# Antibody Fv contacts on a Streptomyces toxin domain

A binder at this site had to cover exposed nonpolar side chains while accommodating the acidic and basic groups around them. The target was a restriction endonuclease fold toxin-2 domain-containing protein from Streptomyces. All structures and binding outcomes here were computed, and none was measured experimentally.

Target sequence: MVDGVRDTEGMAVEAKFVKRPGSTYRNLDDLENGDNFQEKVLHKKDEKELYKYKAAIEYPAHAGRLRGVEVATNDPDAVPYWDALLVAHGVNGYSRHVP

Starting Fv: VH: QVQLVQSGAEVKKPGSSVKVSCKASGGDVRFFAISWVRQAPGQGLEWMGWILFINGSTNYAQKFQGRVIITADESSNTAYMELNSLKSEDTAVYYCAKLLVVVTDDPDPDNDNDKDIWGQGTMVTVSS VL: DIVLTQTPLSLPVSLGDQASISCRSSQSVKTLSGVTLLHWYLQKPGQSPKLLIYKVSDRYSGVPDRFSGSGSGTDFTLKISRVEAEDLGVYFCSQFDPVLRLTFGAGTKLELK

Antibody residues carry the prefix H: (heavy) or L: (light) and are numbered sequentially along each chain; target residues have no prefix. Initially, the heavy chain covered V87, A88 and Y94 and hydrogen-bonded to D83, while the light chain met helical residues including L28, L31 and E47. Each trial was compared with the parent sequence, the best design up to that point.

## The helical face and the D83–Y94 patch

In trial 1, L:L32N/L:S33T left predicted affinity about the same. Packing on H43 and a hydrogen bond to E47 gave way to glancing contacts, suggesting that neither was essential.

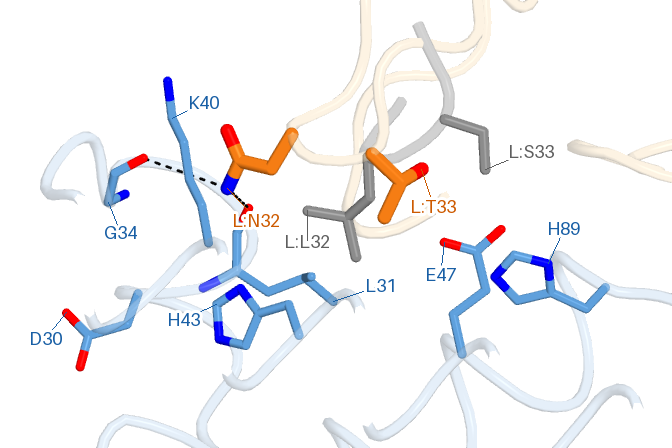
L:L32N/L:S33T near target H43 and E47, with old side chains gray, new ones orange and target residues blue. Dashes in these pictures mark polar contacts in a single prediction; some don't hold up in repeat predictions, and the text doesn't count them.

With H:L52D in trial 2, the modelled interaction became much weaker. Leucine had packed against D83 and Y94, whereas the variant had no reliable bound arrangement. Aspartate probably both removed nonpolar cover from Y94 and repelled D83.

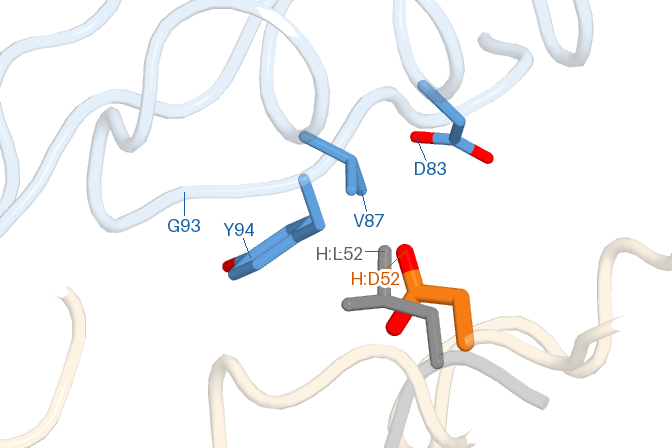
H:L52D with target D83, V87 and Y94.

Trial 3, H:D114P/L:L32W, made little difference to predicted affinity. Tryptophan rested on E47 instead of H43. Proline gave up a marginal contact with K54, and H:N111 lost its hydrogen bond to E58. Neither substitution was kept.

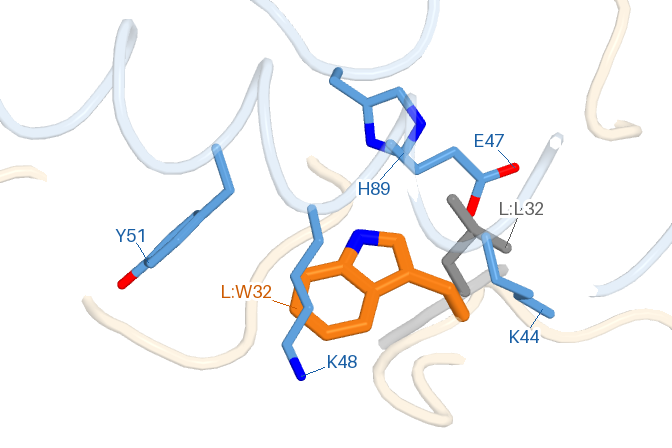
L:L32W near target K44 and E47, with the parent overlaid on the new pose.

The modelled interaction grew stronger in trial 4 with H:V103T, which entered the parent sequence. Valine had packed on A88 and H89 and formed a backbone hydrogen bond with A88; threonine only grazed Y51. A hydroxyl may suit this partly polar surface, but the contacts did not explain the gain.

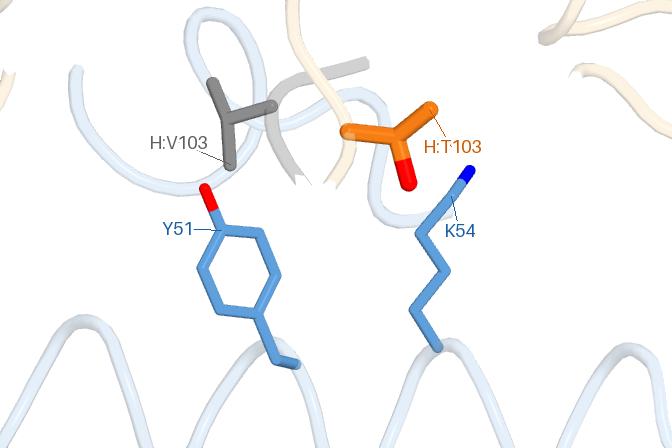
H:V103T near target Y51 and K54, with the parent overlaid on the new pose.

Predicted affinity was lower for H:L52N/H:S57T in trial 5. Threonine preserved the hydrogen bond to D83 and packed on P80, but asparagine only brushed D83 and G93. Lost packing on Y94 was the likelier cause, consistent with trial 2.

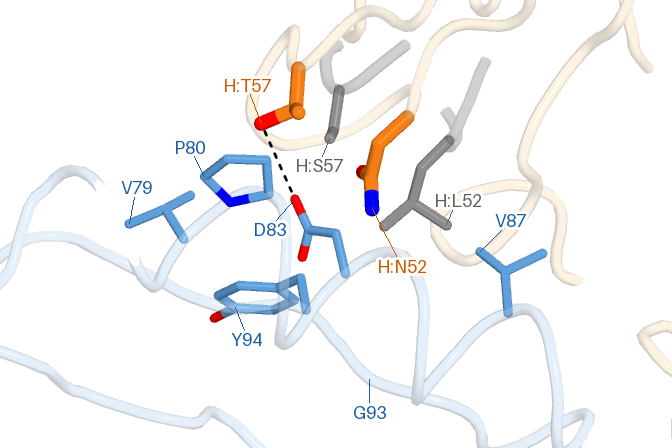
H:L52N/H:S57T among target P80, D83 and Y94.

In trial 6, L:T31L/L:L32K weakened the modelled interaction. Both original side chains had touched the target only lightly. The new leucine found no steady partner, while lysine hydrogen-bonded to H43 and the backbones of D30, L31 and G34. H:T103 gained a hydrogen bond to H89, but H:W50 lost its packing on A84. Extra hydrogen bonds may not have repaid the cost of stripping water from a charged group.

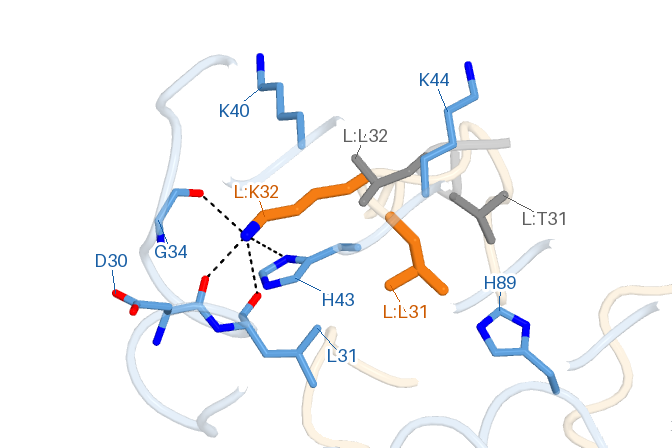
L:T31L/L:L32K near target D30, L31, G34 and H43.

For H:L52E/H:T103S in trial 7, predicted affinity was far lower, and the Fv could not be placed with confidence. Glutamate replaced the leucine covering D83 and Y94, and serine replaced a threonine grazing Y51. Repulsion from D83 was again plausible, although the substitutions were not separated.

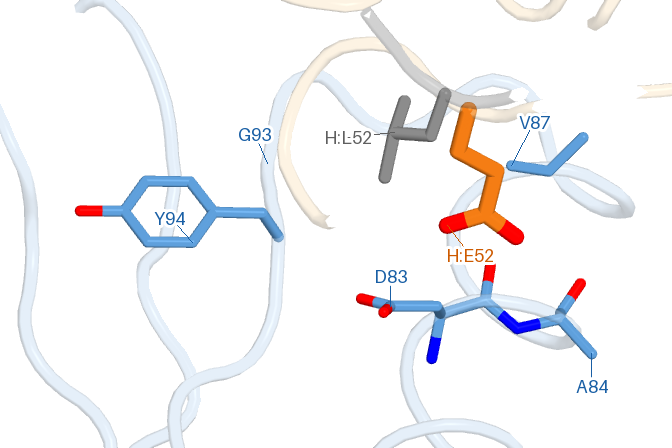
H:L52E superimposed on the parent pose beside target D83 and Y94.

Trial 8 introduced L:L32A/L:F96Y, and the modelled interaction held steady. Alanine packed on K44 in place of leucine's light contacts, and tyrosine reached A88, where phenylalanine had lacked a steady partner. These additions brought no evident benefit, and the parent sequence was retained.

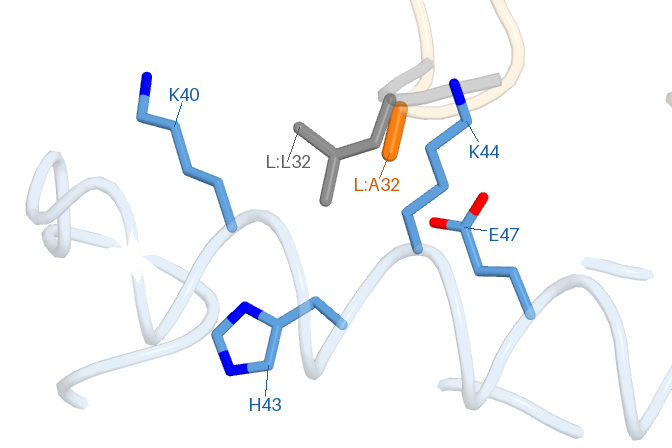
L:L32A near target H43, K44 and E47.

## The strand surface and the CDR-H3 contacts

H:F31I/H:D105E made the modelled interaction much weaker in trial 9. Phenylalanine had spanned M11, R67, N92 and G93; isoleucine reached only R67 and N92. Glutamate merely skimmed E58, near which aspartate had sat. New contacts elsewhere, including a salt bridge from H:D28 to R67, did not compensate, perhaps because the strand surface needed a broad, flat ring.

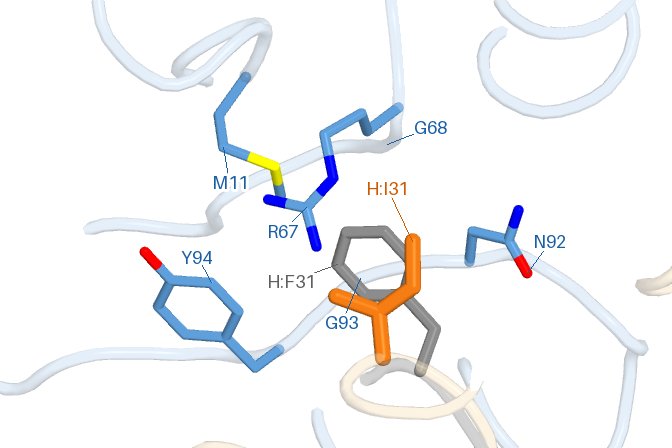
H:F31I against target M11, R67, N92 and G93.

Predicted affinity was essentially unchanged by H:N113S/L:F96N in trial 10. Serine lost asparagine's hydrogen bond to N92, and H:V101 stopped packing on A88, so both contacts appeared dispensable. Neither residue at L:96 engaged the target steadily.

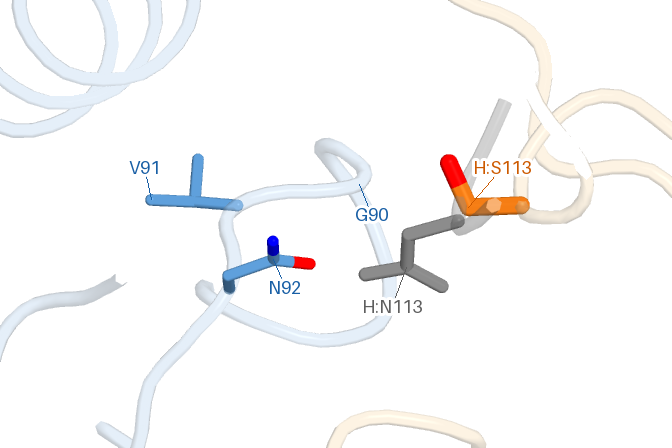
H:N113S near target G90 and N92.

In trial 11, H:V102T had no appreciable effect on the modelled interaction and was not adopted. Valine had made no persistent contact, and the similarly shaped threonine only brushed K54, A88 and H89.

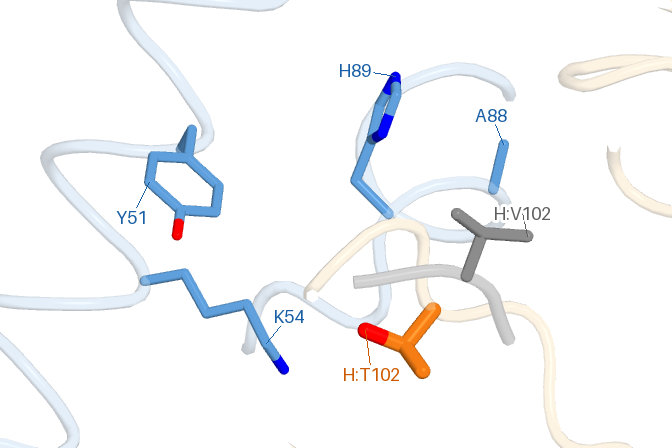
H:V102T near target K54, A88 and H89.

## The V87–A88 patch and neighbouring helices

Trial 12, H:A33L/H:D114N, gave lower predicted affinity. Leucine packed on V87 as alanine had, but H:W50 lost contact with A84 and V87, suggesting crowding. Asparagine also forfeited aspartate's salt bridge with K54. Either change could have outweighed the new contacts made by H:V101 and H:T103.

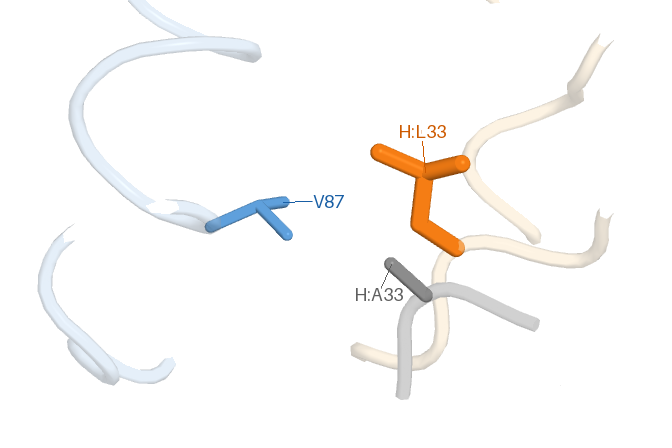
H:A33L beside target V87.

With H:S57V/L:L100N in trial 13, predicted affinity was much lower, and no dependable pose emerged. Valine lacked the hydroxyl that had bonded to D83, while asparagine put a polar amide where leucine had covered V87 and A88. Either mismatch could have been responsible.

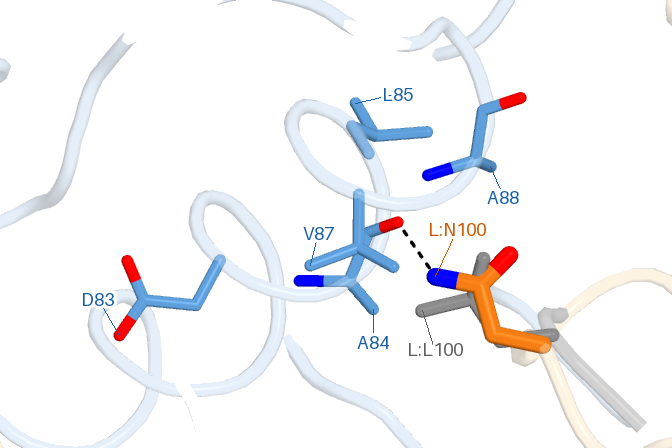
L:L100N near target A84, V87 and A88.

L:T31N/L:L100G strengthened the modelled interaction in trial 14, and both substitutions were carried forward. Asparagine grazed H89 as well as E47, which threonine had already touched. Glycine exchanged packing on V87 and A88 for a faint contact with A88. Leucine was therefore not required; glycine may have eased the loop's fit without burying an amide, although its contribution was not isolated.

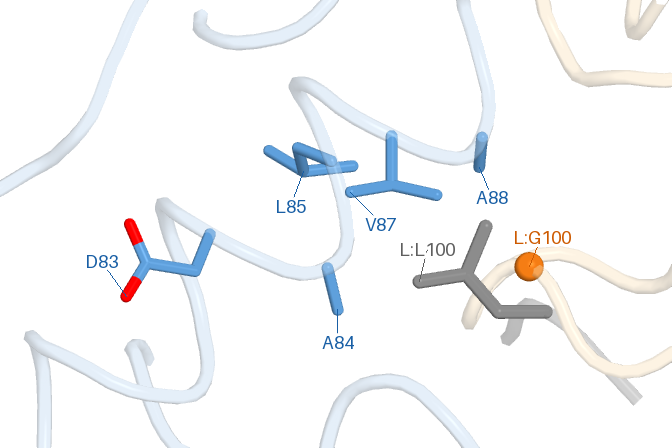
L:L100G near target A84, V87 and A88.

Predicted affinity was higher after H:V102T/L:N31S in trial 15, and the pair was kept. Serine turned a light contact with E47 into a hydrogen bond. Where valine had only skimmed the surface, threonine packed on Y51 and K54 and bonded to K54 through its backbone. H:V101 shifted from A88 to G90, and H:T104 packed on K54 and E58. Since H:V102T alone had been neutral in trial 11, the gain probably depended on serine or on the changed parent sequence.

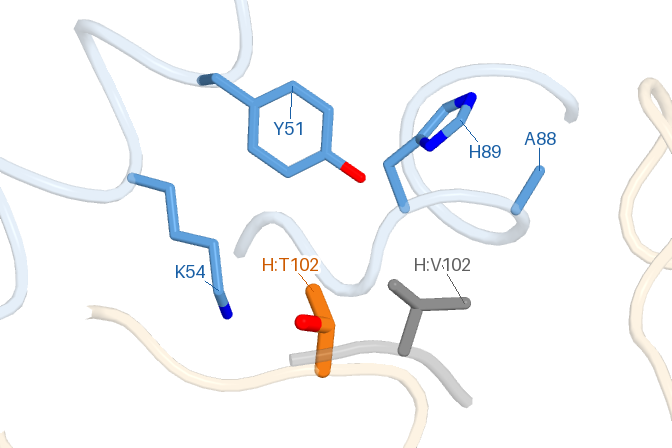
H:V102T near target Y51 and K54.

## The assembled interface

The best design carried H:V102T/H:V103T/L:T31S/L:L100G relative to the start. Its predicted affinity was far higher, and its interface was modelled with moderate confidence.

Final Fv: VH: QVQLVQSGAEVKKPGSSVKVSCKASGGDVRFFAISWVRQAPGQGLEWMGWILFINGSTNYAQKFQGRVIITADESSNTAYMELNSLKSEDTAVYYCAKLLVTTTDDPDPDNDNDKDIWGQGTMVTVSS VL: DIVLTQTPLSLPVSLGDQASISCRSSQSVKSLSGVTLLHWYLQKPGQSPKLLIYKVSDRYSGVPDRFSGSGSGTDFTLKISRVEAEDLGVYFCSQFDPVGRLTFGAGTKLELK

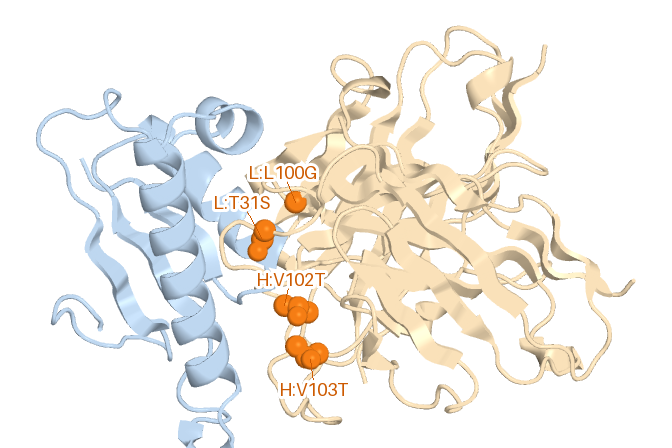
The whole final complex, with the target pale blue, the binder pale orange and side chains differing from the start as orange spheres.

The predictions favored keeping a nonpolar heavy-chain core: aromatic H:F31 over M11 and G93, H:L52 against Y94, and small H:A33 beside H:W50 at V87. Hydrogen bonds from H:N55 and H:S57 to D83 bordered this core. Along the helices, the favored design presented small hydroxyl side chains, with L:S31 at E47 and threonines at H:102 and H:103, alongside glycine at L:100. L:32 tolerated uncharged residues of varied size.

The clearest feature to avoid was an acidic residue at H:52, next to D83. On the less certain evidence of paired substitutions, the predictions also disfavored asparagine at H:52 or L:100, lysine at L:32, extra bulk at H:33, and loss of the H:31 ring or the H:57 hydroxyl.